# Side-chain swaps in a minibinder against a DUF4253 domain-containing protein

Target, a DUF4253 domain-containing protein: MSREPDPTALYPDVAAHGSLAAALQALAVDQGLSLPLAVTPYDPLRHATITSVVPHRHSSYVTAWNYERRWSLWGSSNNMLMLCGSTQDLRELPQVIRGWAEGASLDEIGRTASFDLLTGRFEVPDNNPADVIASEWQWLLKGAVDANWPQYRALIEAAHAEPKLRKLYPCTSHWALGFAAAPDLPFDTPSFVSIDSPQDSGHYTIREWWNGPALHEVTTAAEAIAIAADRIPVDLL

Starting binder, 74 residues: MEKKIYIFVEVRGDTLPINPFSSDGEFTDEDLEEIFAIQDKIEELFHIWKKDKKFTKKQIIKKLQELGVKVTFR

The site centred on target strands carrying Y61, T63, W74, L81 and C84. Around them lay loops bearing Y42, R46, W65, N79, H174 and L185 to D188, and a helix bearing W139, G143 and D146. The binder met this surface with three strands and two helices. All structures and binding effects here were computed, and would need experiments to confirm them.

## The second strand and first helix

The first variant, N19V, computed as negative for binding against the starting design. In the binder's second strand, N19 had rested against target M80 and L81 and hydrogen-bonded to the L81 backbone. Valine kept only the L81 packing. Its side chain cannot form a hydrogen bond, which may have contributed to the loss.

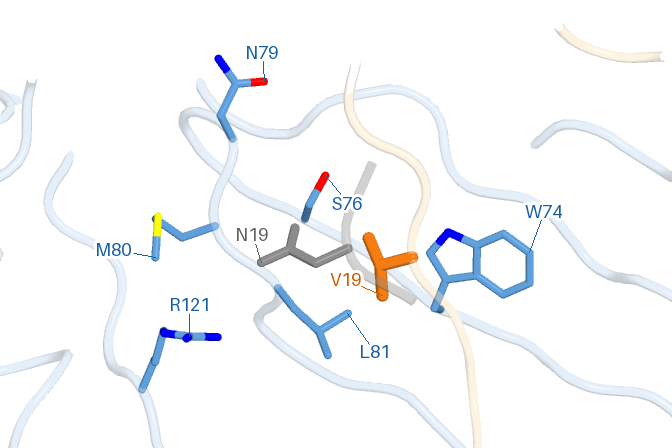
N19V is shown with the old side chain in gray, the new one in orange and target residues, including M80 and L81, in blue. In every panel, a dashed line is a polar contact in that particular model; the text goes by what most predictions agree on, which may be fewer bonds.

With N19Y at the same position, predicted binding also suffered. The ring reached target W74 and L81, but gave up M80 and the backbone hydrogen bond, while binder I35 came away from target W74. In this setting, the aromatic contact apparently did not repay those losses.

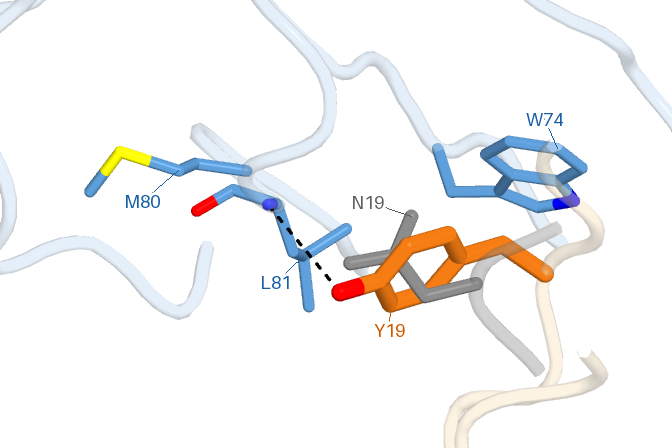
N19Y is shown near target W74, M80 and L81, with the old binder laid onto the new pose.

The F36M variant was predicted to bind far less tightly than the running best, still the starting design. From the first helix, binder F36 had nestled among target Y42, H47, Y61 and T63. Methionine retained the aromatic neighbours but lost T63. A flexible chain was probably a poor substitute for a broad, rigid ring in this aromatic cluster.

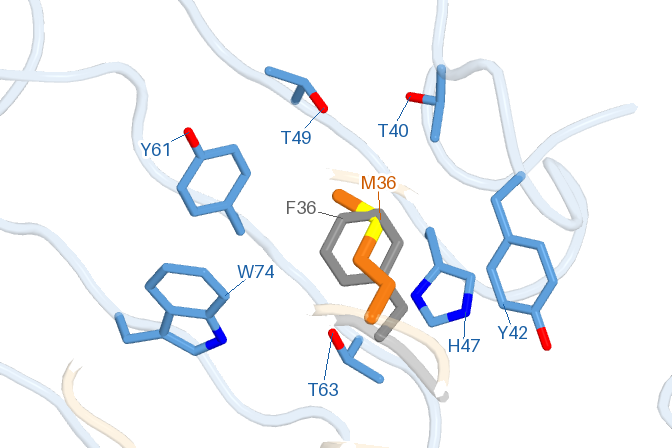
F36M is shown among target Y42, H47, Y61 and T63.

## The second strand and C-terminus

Combining P17F, N19Y and R74F computed as positive for binding, and this variant became the running best. Binder P17 had touched target L81 and C84, whereas F17 covered C84, G85 and L118. Nearby, binder Y19 lay against target W74, L81 and C84. At the binder's C-terminus, F74 traded arginine's salt bridge to target E136 and hydrogen bond to Y169 for packing against A147, and removed a positive charge from beside target R121.

The pose shifted too, so no single swap could take the credit. Since N19Y had hurt alone, either its companions outweighed it or the new pose suited it better.

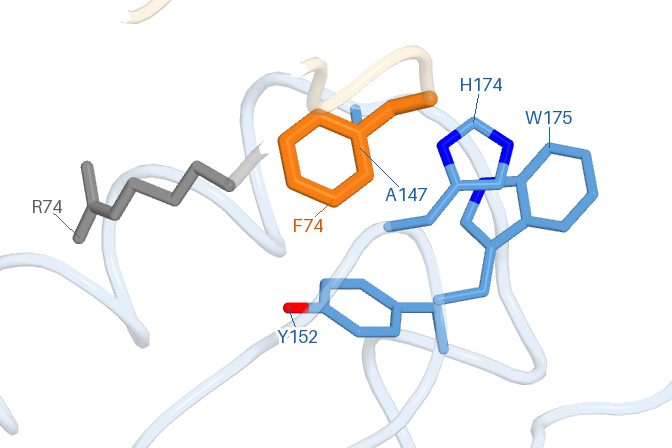
R74F is shown near target A147, Y152, H174 and W175, with the old binder laid onto the new pose.

## Charged contacts with the target's loops

As for D40Y, modelled binding suffered. In the binder's first helix, D40 had formed a salt bridge with target R46 and a hydrogen bond with N66. Tyrosine still touched both but made neither bond, suggesting that this polar patch valued a carboxylate over extra surface.

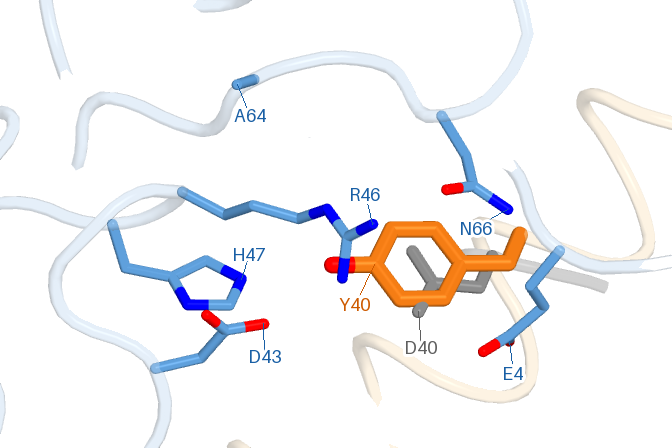
D40Y is shown beside target R46 and N66.

The K4H variant was likewise expected to bind less tightly than the running best. Binder K4, in a loop near the N-terminus, had paired with target D188. Histidine, shorter and mostly uncharged, found no lasting partner, so the missing salt bridge was the likely cost.

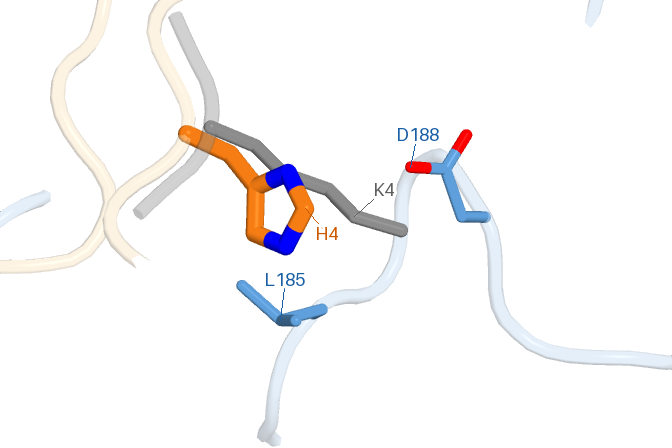
K4H is shown near target L185 and D188.

## Around target L81 and Y42

F21L computed as positive for binding and was carried forward. Binder F21, in the second strand, had leaned on target N79, L185 and P186, while leucine settled against L81 instead. A smaller aliphatic side chain may have fitted more comfortably, though the contacts alone did not explain the gain.

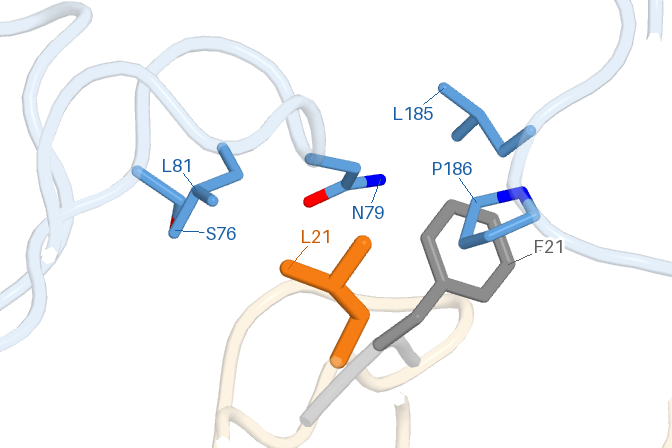
F21L is shown among target N79, L81, L185 and P186.

With D29K, predicted binding was essentially unaffected, and the swap was not kept. Binder D29, early in the first helix, had lain against target P41 and Y42, and lysine only grazed P41. The aspartate had no salt bridge to lose, which may be why reversing its charge was tolerated.

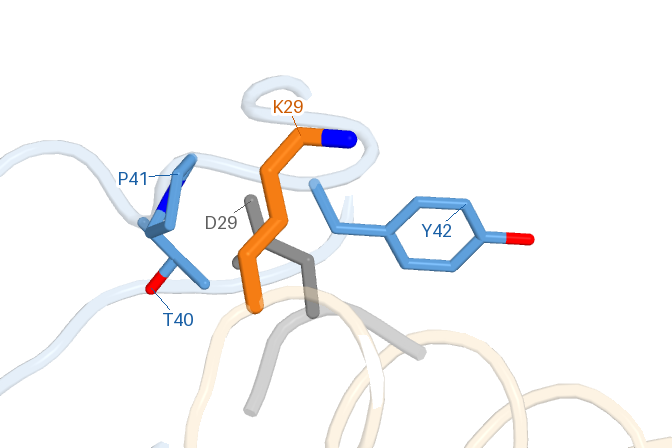
D29K is shown beside target T40, P41 and Y42.

The L21I variant was modelled as binding about as tightly as the running best. Isoleucine kept target L81 and added N79, while binder F8 lost touch with target P186. The position seemed to accept either branching pattern, and leucine stayed.

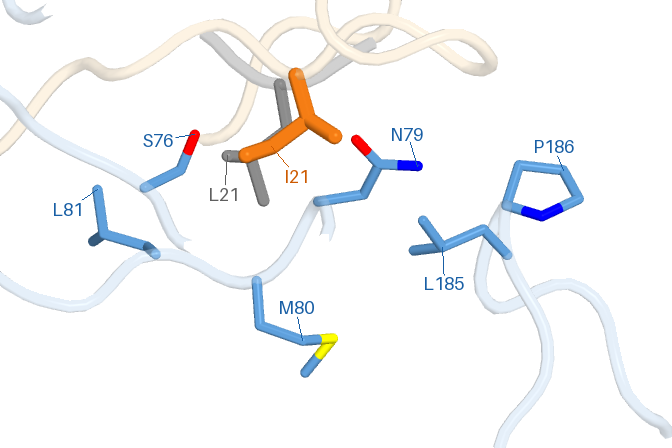
L21I is shown near target N79, L81 and P186.

## The strands and their flanking helices

Together, R12Q, D29F and L32K computed as strongly negative for binding. In the first strand, binder Q12 touched target D146 where arginine had touched G143. In the first helix, F29 and K32 both kept target Y42, but lost target P41 and H47 respectively. Binder K70 also lost its salt bridge to target D188, although K4 gained one. Putting a charge in place of leucine against an aromatic patch was a plausible cause, but none of these swaps was tested alone.

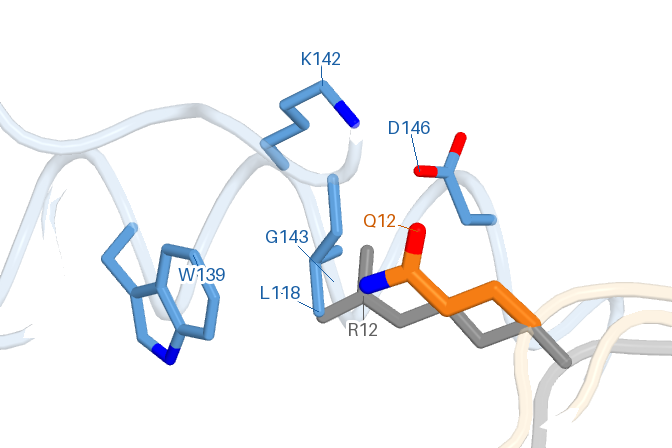
R12Q is shown near target W139, G143 and D146.

For P20A, Q65E and F74H combined, predicted binding hardly moved, and the running best stood. Binder A20 replaced proline's packing against target W74 with a backbone hydrogen bond. In the second helix, E65 lost glutamine's hydrogen bond to target H174. Binder H74 brushed target W175, where F74 had held no stable contact in the running best. These changes could have been individually small or could have cancelled out.

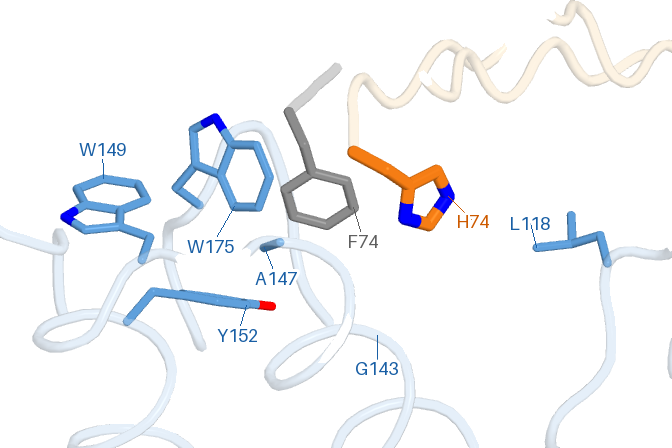
F74H is shown near target A147, Y152 and W175.

The T72L variant was also predicted to bind about as tightly as the running best, and was set aside. Binder T72, in the third strand, had only skimmed target T172 and H174. L72 made a backbone hydrogen bond to T172, but its larger side chain apparently found nothing useful to bury.

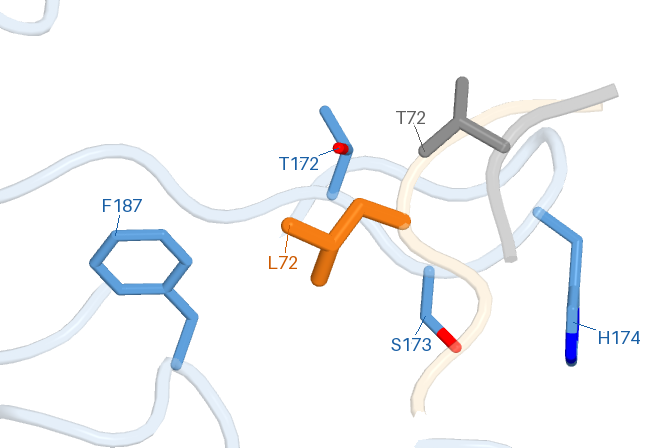
T72L is shown beside target T172, S173 and H174.

The combination of Y6L, Y19V and E43D computed as sharply negative for binding. In the first strand, binder position 6 moved from target P186 to F187. Binder V19 kept target W74 and L81 but lost C84. In the first helix, the shorter D43 preserved the hydrogen bond to the target N66 backbone but lay against N66 instead of W65. Every swap shrank a side chain, so looser packing was a reasonable explanation, without singling one out.

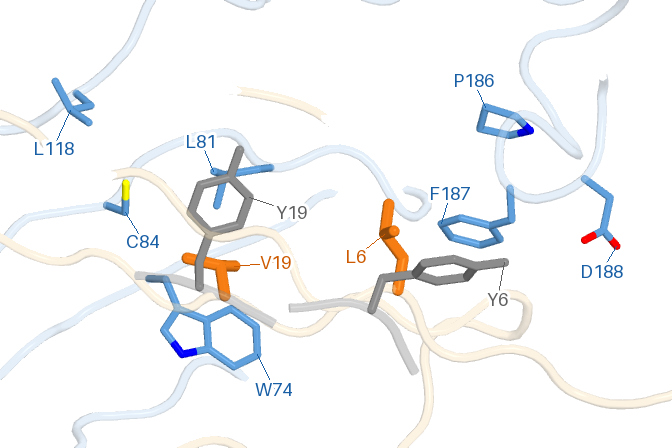
Y19V and Y6L are shown with target W74, L81, C84, P186 and F187.

## The second strand and the loop after it

With S22Q, G25Y and K70R, modelled binding suffered. Binder Q22 made only glancing contacts, much as serine had. The backbone of loop residue G25 had hydrogen-bonded to target H58 and N79, whereas tyrosine merely brushed H58. In the third strand, R70 lay against target F187 in place of lysine's salt bridge to D188. Either polar loss could have mattered, and new hydrogen bonds from binder E26 to target S59 evidently did not compensate.

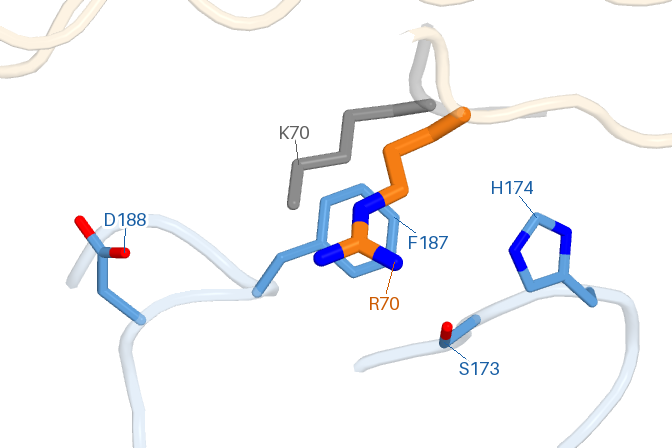
K70R is shown near target F187 and D188.

The variant carrying Y19V, S23W and T72N was predicted to bind far less tightly than the running best. Binder V19 held only target L81, losing W74 and C84. In the loop, W23 kept the backbone hydrogen bond to target N79 and added packing against D184 and L185, while binder N72 remained peripheral. Binder Y6 and F8 both left target P186. Valine at 19 was a natural suspect, having appeared in other weakened variants, but it was not isolated in this background.

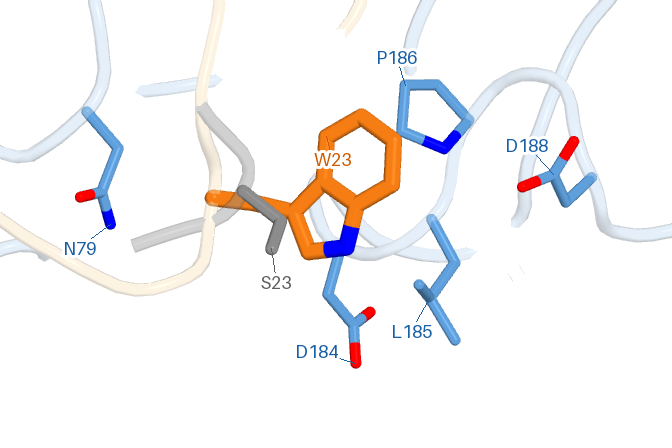
S23W is shown near target N79, D184 and L185, with the old binder laid onto the new pose.

G25K alone computed as strongly negative for binding. The binder's backbone hydrogen bonds to target H58 and N79 gave way to faint contacts, and binder F36 lost target T63. Both losses had also accompanied tyrosine here. Glycine can adopt backbone angles that other residues resist, so the loop probably needed it to present its backbone to the target.

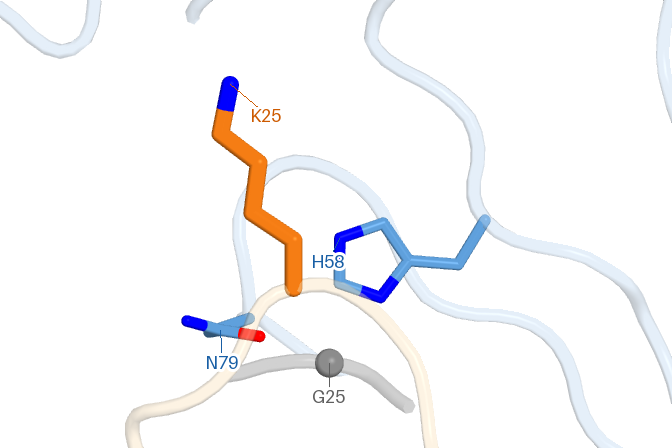
G25K is shown beside target H58 and N79.

With I18R, predicted binding improved, and the swap was kept. Binder I18, in the second strand, had scarcely reached target C84, whereas arginine lay against W65. Arginine's long chain and flat, charged tip suit a tryptophan ring, which may explain the gain. Other contacts changed too: binder K4 and Y6 gained polar bonds to target D188, while binder Y19 lost target C84.

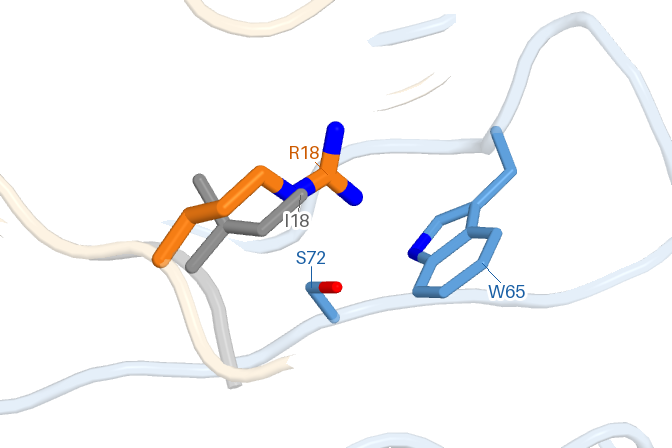
I18R is shown near target W65 and S72.

## The whole interface

The best design overall carried P17F, I18R, N19Y, F21L and R74F. It was predicted to bind far better than the start, with a confidently modelled interface.

Final sequence: MEKKIYIFVEVRGDTLFRYPLSSDGEFTDEDLEEIFAIQDKIEELFHIWKKDKKFTKKQIIKKLQELGVKVTFF

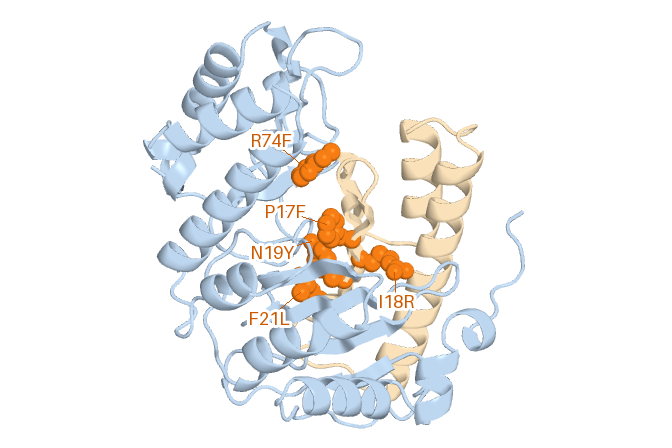
The final complex is shown with the target in pale blue, the binder in pale orange and the side chains that differ from the start as orange spheres.

The predictions favored a binder whose second strand covered the target's exposed hydrophobic surface, with R18 against target W65 and leucine or isoleucine at 21, near target N79 and L81. They favored aromatics at binder positions 17, 19 and 74 as a set, facing target L118, W74 and A147 respectively, though tyrosine at 19 hurt on its own. Elsewhere, they favored keeping F36 in the cluster around target Y42, D40 opposite target R46, K4 within reach of target D188, and glycine at 25.

Binder positions 29 and 72 looked more forgiving, accepting lysine and leucine respectively without predicted benefit. The predictions argued against adding a side chain at 25, replacing the ring at 36, removing the charges at 4 or 40, and placing valine at 19. A charge at 32 and smaller residues at 6 and 43 also looked risky, though that evidence came only from combined swaps.